Substitutions in a minibinder against a stress-response A/B barrel protein

The target is a stress-response A/B barrel domain-containing protein from Cytophagales.

Target sequence: MDRRSFVKNASVAAAGAGVMPEAREKLTFVHHVFFWLKNPDNKADYDQMLNALKTLGKLSVIQHAHIGKPVVTEFDKSVTDGTYSFSVMLVFASAKDEQTYLVHPEHKAFIDKNNHLWSKVVVYDSTQI

Starting binder sequence: GGLSGLSKEEKIEILAEKVEAGEITLKEFLKEVADVLDPSSSSKEAKEEFIEEILAAKTPEEKEEIFKDMVYPLAPYSEDPKEVIALFRRVLAQ

Predicted starting complex, target first:
């Protein structure tokens, strides 16, 4: 568990760090969020949410953002949950970076401006193994 | 299943009233609020760390900023984080 008060100096700079091989990439952290809109057929609400998500996904702490809609393919539709409105997959370099995102002023503003648009949210956080 | 049909904000307002009445401490309020916002046991250590940081903070403004850092990551489970924060301000104004 990555504690806020503990995270000030995650890296240790060795003497001569400029001559050492680059450290191995740390395990990535995936923050995957599914939103259910209150009114998914309302175009204005849909467009507002999509635009807000695109803006949020540009934060520099995010390594990669995938904003998607449900797709149900014929082969696996019986095990596919396509009931959400938006799938938001955010990739971070570390759990610390994801914590920075969660408390970021832009994330707080996103919630304040848009949380009336959705009725349900589910979050799946994971790390590479 | 919801408890008695109260919203999260309504439950937290009742807790704020108990602090104002001297029935519970600020620490007890923070523990109960954290549980209302996220009833899962998987986050207990993180919640306790936020609570201790809030209690250690020197000013109401610092306490509020840390409280926001506890609330907004849980906001997908909250109807309105601004209302929860306003209730905390009310408690601090005691």
């Amino acid at each position: 568990m990555d504690r806020r008060s503990f995270v000030k100096n995650a890296s240790v700079a060795a003497a001569g760090a400029g001559v050492m091989p680059e450290a191995r990439e740390k395990l990535t952290f995936v923050h995957h969020v599914f939103f259910w809109l209150k009114n998914p057929d309302n175009k204005a609400d849909y467009d507002q949410m999509l635009n807000a998500l695109k803006t949020l996904g540009k934060l520099s702490v995010i390594q990669h953002a995938h904003i998607g809609k449900p797709v149900v393919t014929e082969f696996d539709k019986s095990v596919t949950d396509g009931t959400y409105s938006f799938s938001v997959m955010l990739v971070f370099a570390s759990a610390k970076d994801e914590q920075t995102y969660l408390v970021h002023p832009e994330h707080k503003a996103f919630i304040d401006k848009n949380n009336h648009l959705w009725s349900k949210v589910v979050v799946y956080d994971s790390t590479q193994i | 299943g919801g408890l008695s049909g109260l919203s999260k904000e309504e439950k937290i307002e009742i807790l704020a009233e108990k602090v104002e009445a001297g029935e519970i401490t600020l620490k007890e309020f923070l523990k109960e609020v954290a549980d209302v916002l996220d009833p899962s046991s998987s986050s207990k250590e993180a919640k306790e760390e936020f609570i201790e940081e809030i209690l250690a903070a020197k000013t109401p403004e610092e306490k509020e900023e840390i409280f926001k850092d506890m609330v907004y990551p849980l906001a997908p489970y909250s109807e309105d984080p601004k209302e929860v924060i306003a209730l905390f301000r009310r408690v601090l104004a005691q």

Every structure and binding outcome here is computed by prediction, and none is measured.

Problem: Is predicted binding better after D38G+S42D+K82N in the starting binder, or not?

Solution: It is far worse. Binder K82 originally rests against target D112, while loop residues D38 and S42 have no steady partner. The new design cannot be placed on the target with confidence. Losing a positive charge beside D112 may matter, but the three substitutions are not separated. The starting binder remains the current lead.

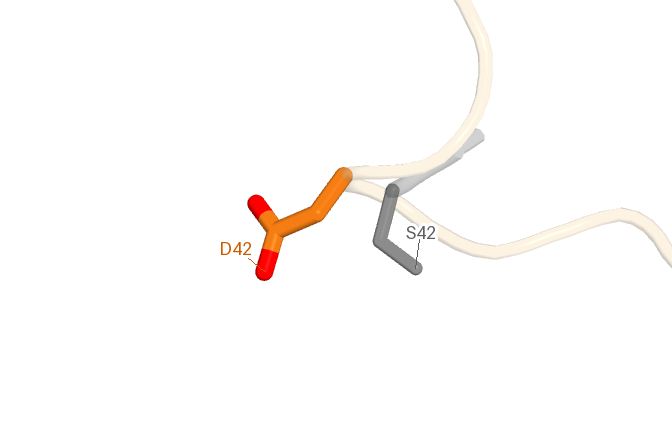
S42D overlaid on the lead's pose, with the old side chain gray and the new one orange; target residues, blue in close-ups, are too distant to appear here. In every panel, a dashed line is a polar contact in that particular model; only those that persist from model to model count as bonds in the text.

Problem: Is F50M+I66V+Y72F harmful or helpful?

Solution: Very harmful, the prediction suggests. In helix 4, binder Y72 lies against target K108, I111 and D112 and hydrogen-bonds to D112. Binder F50 only grazes target R4, and I66 has no steady contact. No reliable complex emerges afterward. Phenylalanine lacks the hydroxyl for that hydrogen bond, a plausible cause, though the other substitutions could disturb the fold.

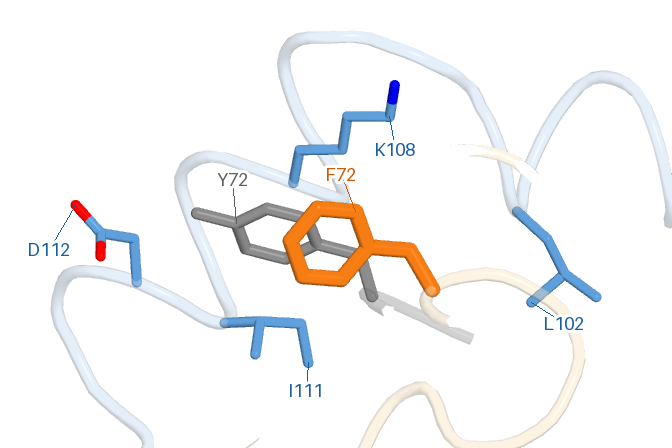
Y72F with target L102, K108, I111 and D112.

Problem: What would you expect if E53W were applied to the current lead?

Solution: Expect much weaker binding. Binder E53, in helix 3, makes no lasting contact with the target, yet tryptophan there leaves the binding mode uncertain. The contacts do not explain this.

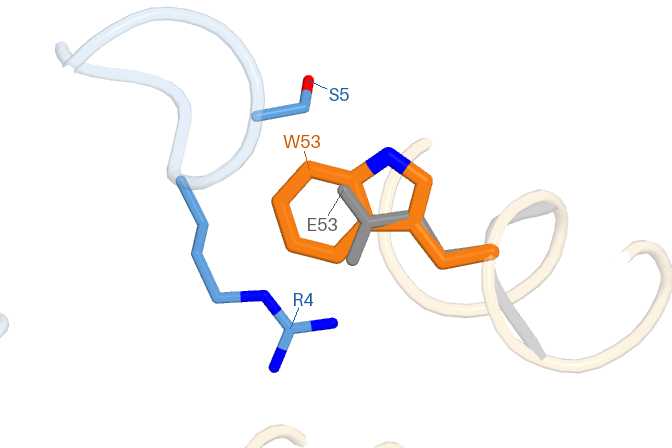
E53W overlaid on the lead's pose, with target R4 and S5.

Problem: If E45G+D69L were the only difference from the current lead, would predicted binding remain the same?

Solution: No, it is predicted to fall sharply. Binder D69, in helix 4, touches target V103 and forms a salt bridge with K108, which leucine cannot do. E45 has no steady partner, but glycine may loosen helix 3. Either substitution could explain why the design finds no convincing fit.

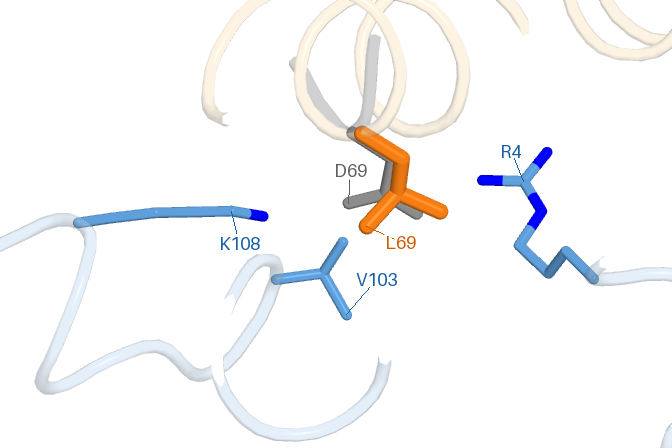
D69L overlaid on the lead's pose, with target R4, V103 and K108.

Problem: Which label suits S42N+P81F+K82G: beneficial, detrimental or neutral?

Solution: Strongly detrimental, as modelled. In helix 5, binder P81 meets target I111 and K82 meets target D112, while S42 lies outside the interface. The altered binder has no dependable placement. A bulky ring may not fit where proline sits, and glycine removes the neighboring side chain altogether.

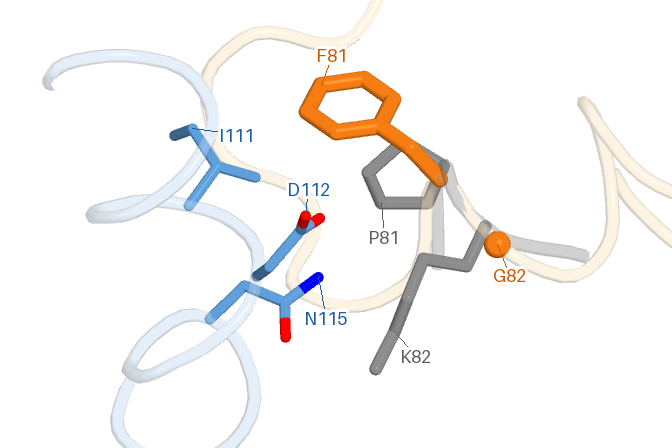
P81F+K82G overlaid on the lead's pose, with target I111, D112 and N115.

Problem: With K68E+A75F, would the binder be expected to hold the target more firmly?

Solution: No, far less firmly in the prediction. Binder K68, in helix 4, brushes target K108, and loop residue A75 sits against target I111. With both replaced, the docking is uncertain. Phenylalanine may crowd a space that suits alanine, but this pair alone cannot assign the blame.

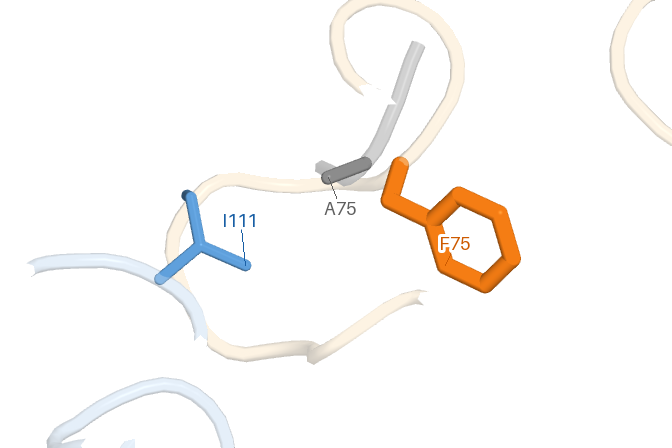
A75F overlaid on the lead's pose, with target I111.

Problem: Is predicted binding better after A46L+P73V, or not?

Solution: Better, yes, and this design becomes the current lead. In helix 3, binder A46 hardly reaches target M1, whereas the larger L46 makes a nonpolar contact with target F6. In helix 4, P73 rests on target L102, whereas V73 lightly touches Q99, L102 and V103.

The binder also shifts. Its Y77 gains a hydrogen bond to target H31, E53 reaches target M1, and P76 moves from target V121 to L102. Packing is lost between A75 and target I111, and between Y72 and target D112. Both the added hydrophobic contact and the removal of a helical proline may help.

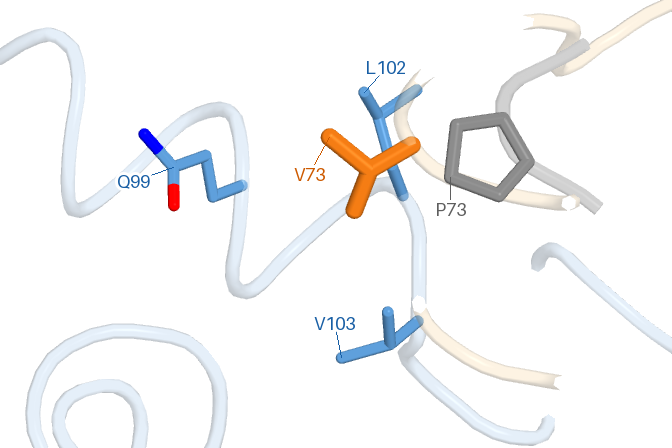
P73V with target Q99, L102 and V103.

Problem: Is E49I harmful or helpful?

Solution: Harmful, according to the prediction. Binder position 49, in helix 3, lies against target F6 with either side chain. Elsewhere, binder Y77 loses both its hydrogen bond and its packing with target H107. Isoleucine looks a natural partner for phenylalanine, but it seems to carry an indirect cost.

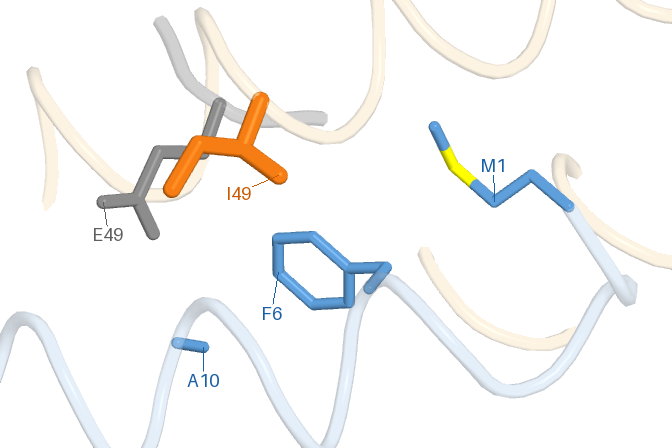
E49I with target M1, F6 and A10.

Problem: What would you expect from applying E65W to the current lead?

Solution: Expect far weaker binding. Binder E65, in helix 4, has no steady target partner, and the tryptophan design yields no trustworthy complex. Added bulk or lost charge might be responsible, but the contacts offer no explanation.

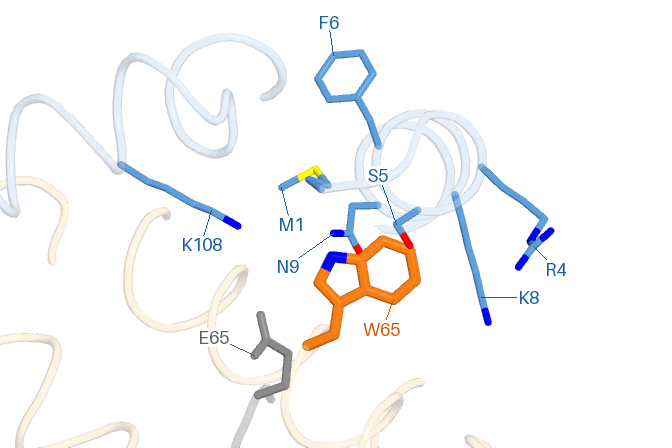
E65W with nearby target residues, including R4, F6, K8 and K108.

Problem: If E53Q+E65Q+D69Y were the only difference from the current lead, would predicted binding stay the same?

Solution: No, the computed binding drops steeply. Binder E53 now lies against target M1 and R3, D69 touches target V103 and pairs with K108, and E65 has no regular partner. The design removes three negative charges and cannot be docked reliably, which suggests that acidic side chains suit these basic surroundings.

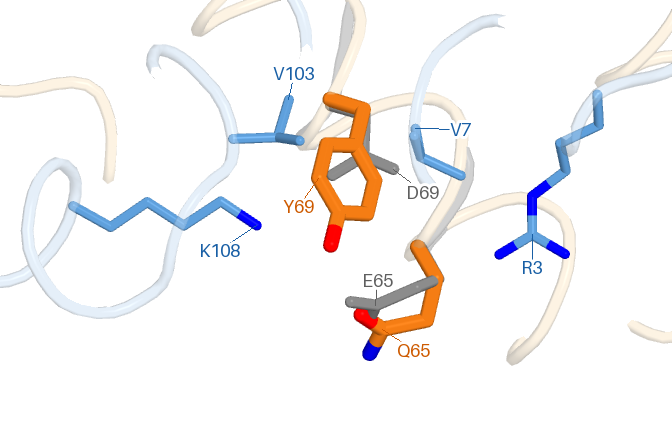
E65Q+D69Y overlaid on the lead's pose, with target R3, V7, V103 and K108.

Problem: Is E48H+D69F best labelled beneficial, detrimental or neutral?

Solution: Detrimental, by a wide predicted margin. Binder E48, in helix 3, has no steady contact, while replacing D69 forfeits the salt bridge to target K108. No clear binding mode remains. Leucine, tyrosine and phenylalanine at 69 all accompany large losses, pointing to a need for the charge, although none is tested alone.

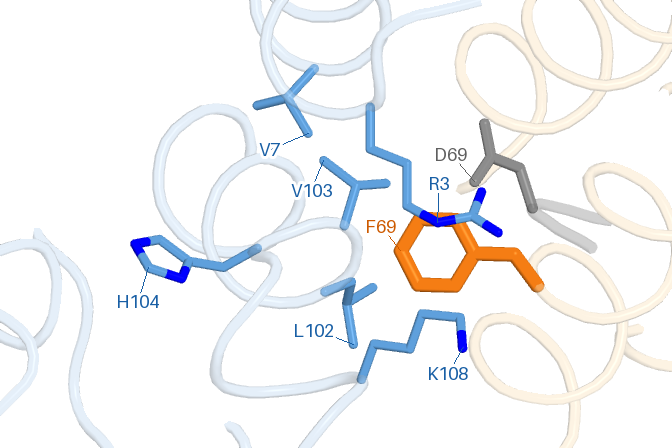
D69F with nearby target residues, including R3, V103 and K108.

Problem: Would a binder carrying I66V+Y77T+P81E be expected to grip the target more firmly?

Solution: No, its modelled grip is much weaker. Binder loop residue Y77 nestles among target H31, V33, F35, H107, I111, W118, V121 and V123, hydrogen-bonding to both histidines. P81 contacts target I111, and I66 has no steady partner. The new design lacks a credible fit. Threonine is probably too small for this pocket, and glutamate may suit nonpolar I111 poorly.

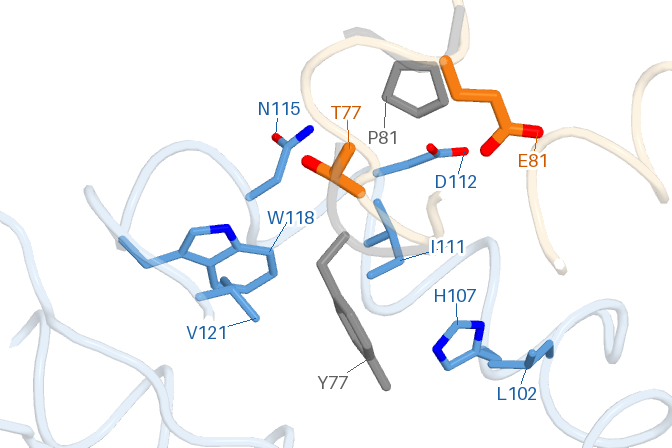
Y77T+P81E overlaid on the lead's pose, with target residues including H107, I111, D112 and W118.

Problem: Is predicted binding better after E49Y+Y77G, or not?

Solution: It is much worse. In the current lead, binder E49 touches target F6 and Y77 fills the largely hydrophobic pocket. After the substitutions, the binder's position is unresolved. Glycine leaves nothing to fill the pocket, making it the likelier cause, though E49Y may contribute.

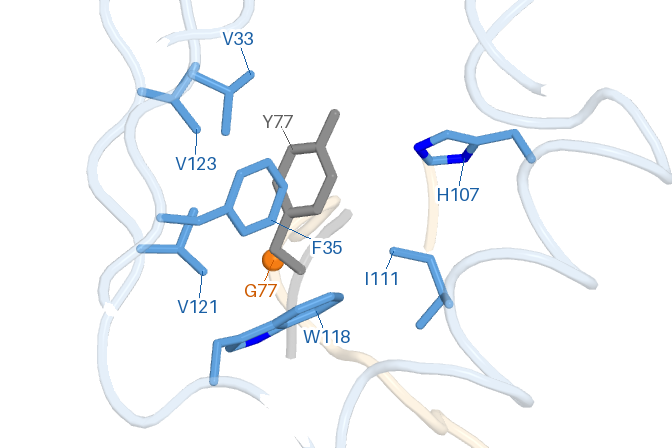
Y77G overlaid on the lead's pose, with target residues including V33, F35, H107 and W118.

Problem: Is E65D+Y72I+Y77T harmful or helpful?

Solution: Severely harmful, by prediction. Binder Y72 leans on target K108 and I111 and hydrogen-bonds to D112, Y77 occupies the pocket, and E65 has no stable contact. This design gives no dependable complex, plausibly because both aromatic rings and their far-reaching hydroxyls are gone.

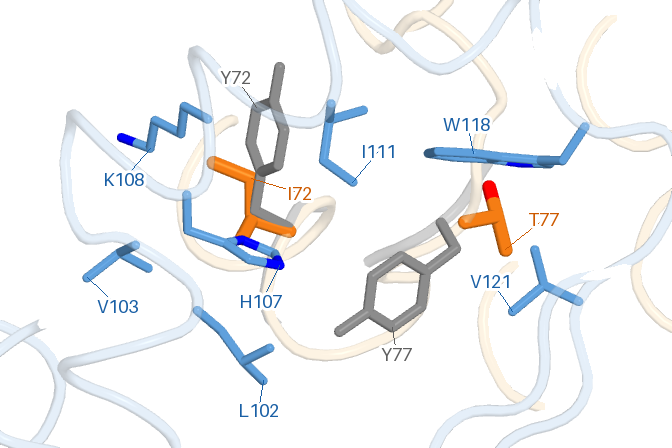
Y72I+Y77T overlaid on the lead's pose, with target residues including H107, K108, I111 and W118.

Problem: What would you expect if P76I were introduced into the current lead?

Solution: Expect a large loss of binding. Binder P76 rests on target L102, and with isoleucine the binder cannot be confidently positioned. Both side chains are nonpolar, so proline's contribution may be its compact, rigid ring, which could shape the loop that presents Y77.

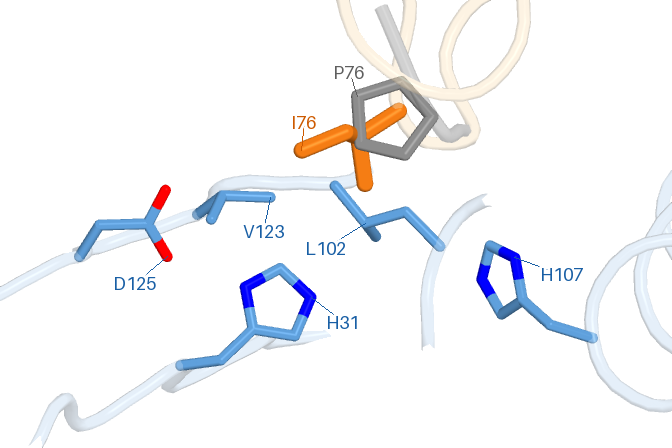
P76I with target H31, L102, H107, V123 and D125.

Problem: If K68E were the only difference from the current lead, would predicted binding remain the same?

Solution: No, it is predicted to increase greatly, and this design becomes the current lead. Binder K68 lies against target K108, putting like charges together. E68 keeps the contact and forms a salt bridge, so attraction probably replaces repulsion.

Binder K82 also gains a salt bridge to target D112, and S78 a backbone hydrogen bond to target N115. E53 loses its contact with target M1, and Y77 its hydrogen bond to target H107. The result casts suspicion on A75F in the earlier K68E+A75F design, although that pair is built on a different lead.

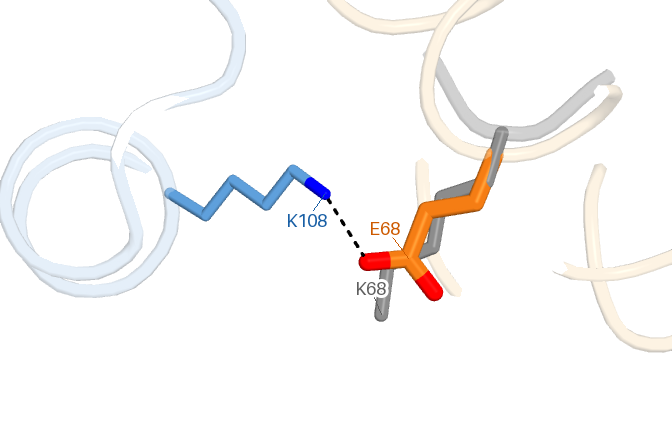
K68E with target K108.

Problem: Which label fits G22E+S42A+E79V: beneficial, detrimental or neutral?

Solution: Beneficial in the prediction, and all three substitutions pass into the current lead. Binder loop positions 22 and 42 have no steady target contact before or after. E79 makes a backbone hydrogen bond to target N115, which V79 merely grazes. Binder V73 settles onto target L102 as P76 leaves it, and S78 loses its backbone bond to N115. These contacts do not clearly explain the gain, and no single substitution can be credited.

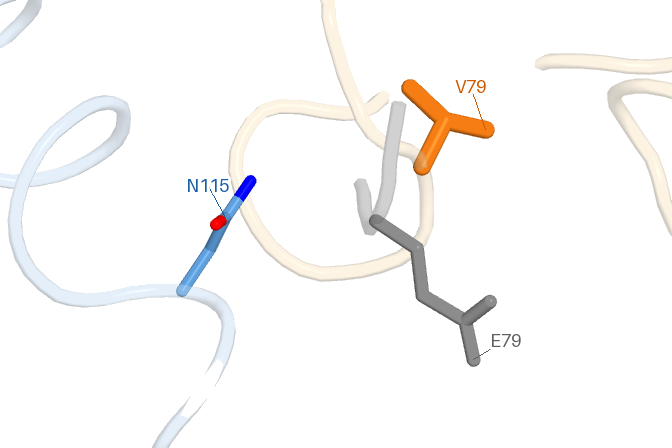
E79V with target N115.

Problem: Given I66D+Y77I, would the binder be expected to hold on more firmly?

Solution: No, much less firmly, as computed. In the current lead, binder Y77 contacts target V33, F35, I111, W118, V121 and V123. It hydrogen-bonds to H31 and once more to H107, and has a backbone hydrogen bond to W118. I77 retains only V121 and V123.

The binder shifts, bringing P76 against target H107 and giving D80 a hydrogen bond to target N115, apparently without making up the loss. Hydrophobicity alone seems insufficient at 77, although D66, which like I66 has no steady target contact, could also destabilize helix 4.

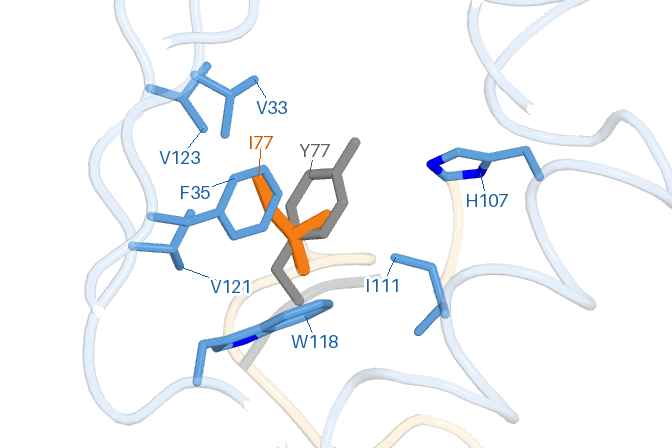
Y77I with target V33, F35, H107, I111, W118, V121 and V123.

The best design overall carries G22E+S42A+A46L+K68E+P73V+E79V. It is predicted to bind far better than the starting binder, and its interface is modelled with confidence.

Final binder sequence: GGLSGLSKEEKIEILAEKVEAEEITLKEFLKEVADVLDPSSASKELKEEFIEEILAAKTPEEKEEIFEDMVYVLAPYSVDPKEVIALFRRVLAQ

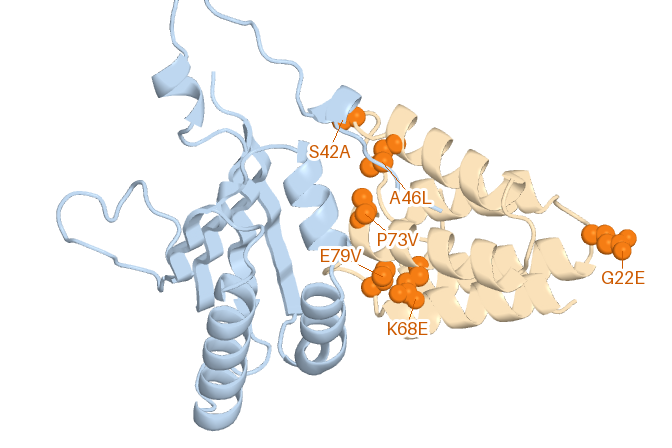
The final complex, with the target pale blue, the binder pale orange and the side chains that differ from the start as orange spheres.

Against this target, the predictions favor a tyrosine at binder position 77, with its ring among target V33, F35, I111, W118, V121 and V123 and hydrogen bonds to H31 and H107. Along helix 4, they favor acidic side chains at 68 and 69, both pairing with target K108 and D69 also with R3. A second tyrosine at 72 lies on target K108 and I111 and bonds to D112. Around these, binder V73 covers target L102, P81 meets target I111 and K82 meets target D112. Proline is preferred to isoleucine at 76, and leucine at 46 is favored together with V73. Among the gains, only that from E68 is isolated by a single substitution.

The predictions disfavor lysine at binder position 68, tryptophan at 53 or 65, and isoleucine at 49. On the less direct evidence of combined substitutions, they also argue against replacing either tyrosine, removing the charge at 69 or 82, and putting a bulky ring at 75 or 81 beside target I111.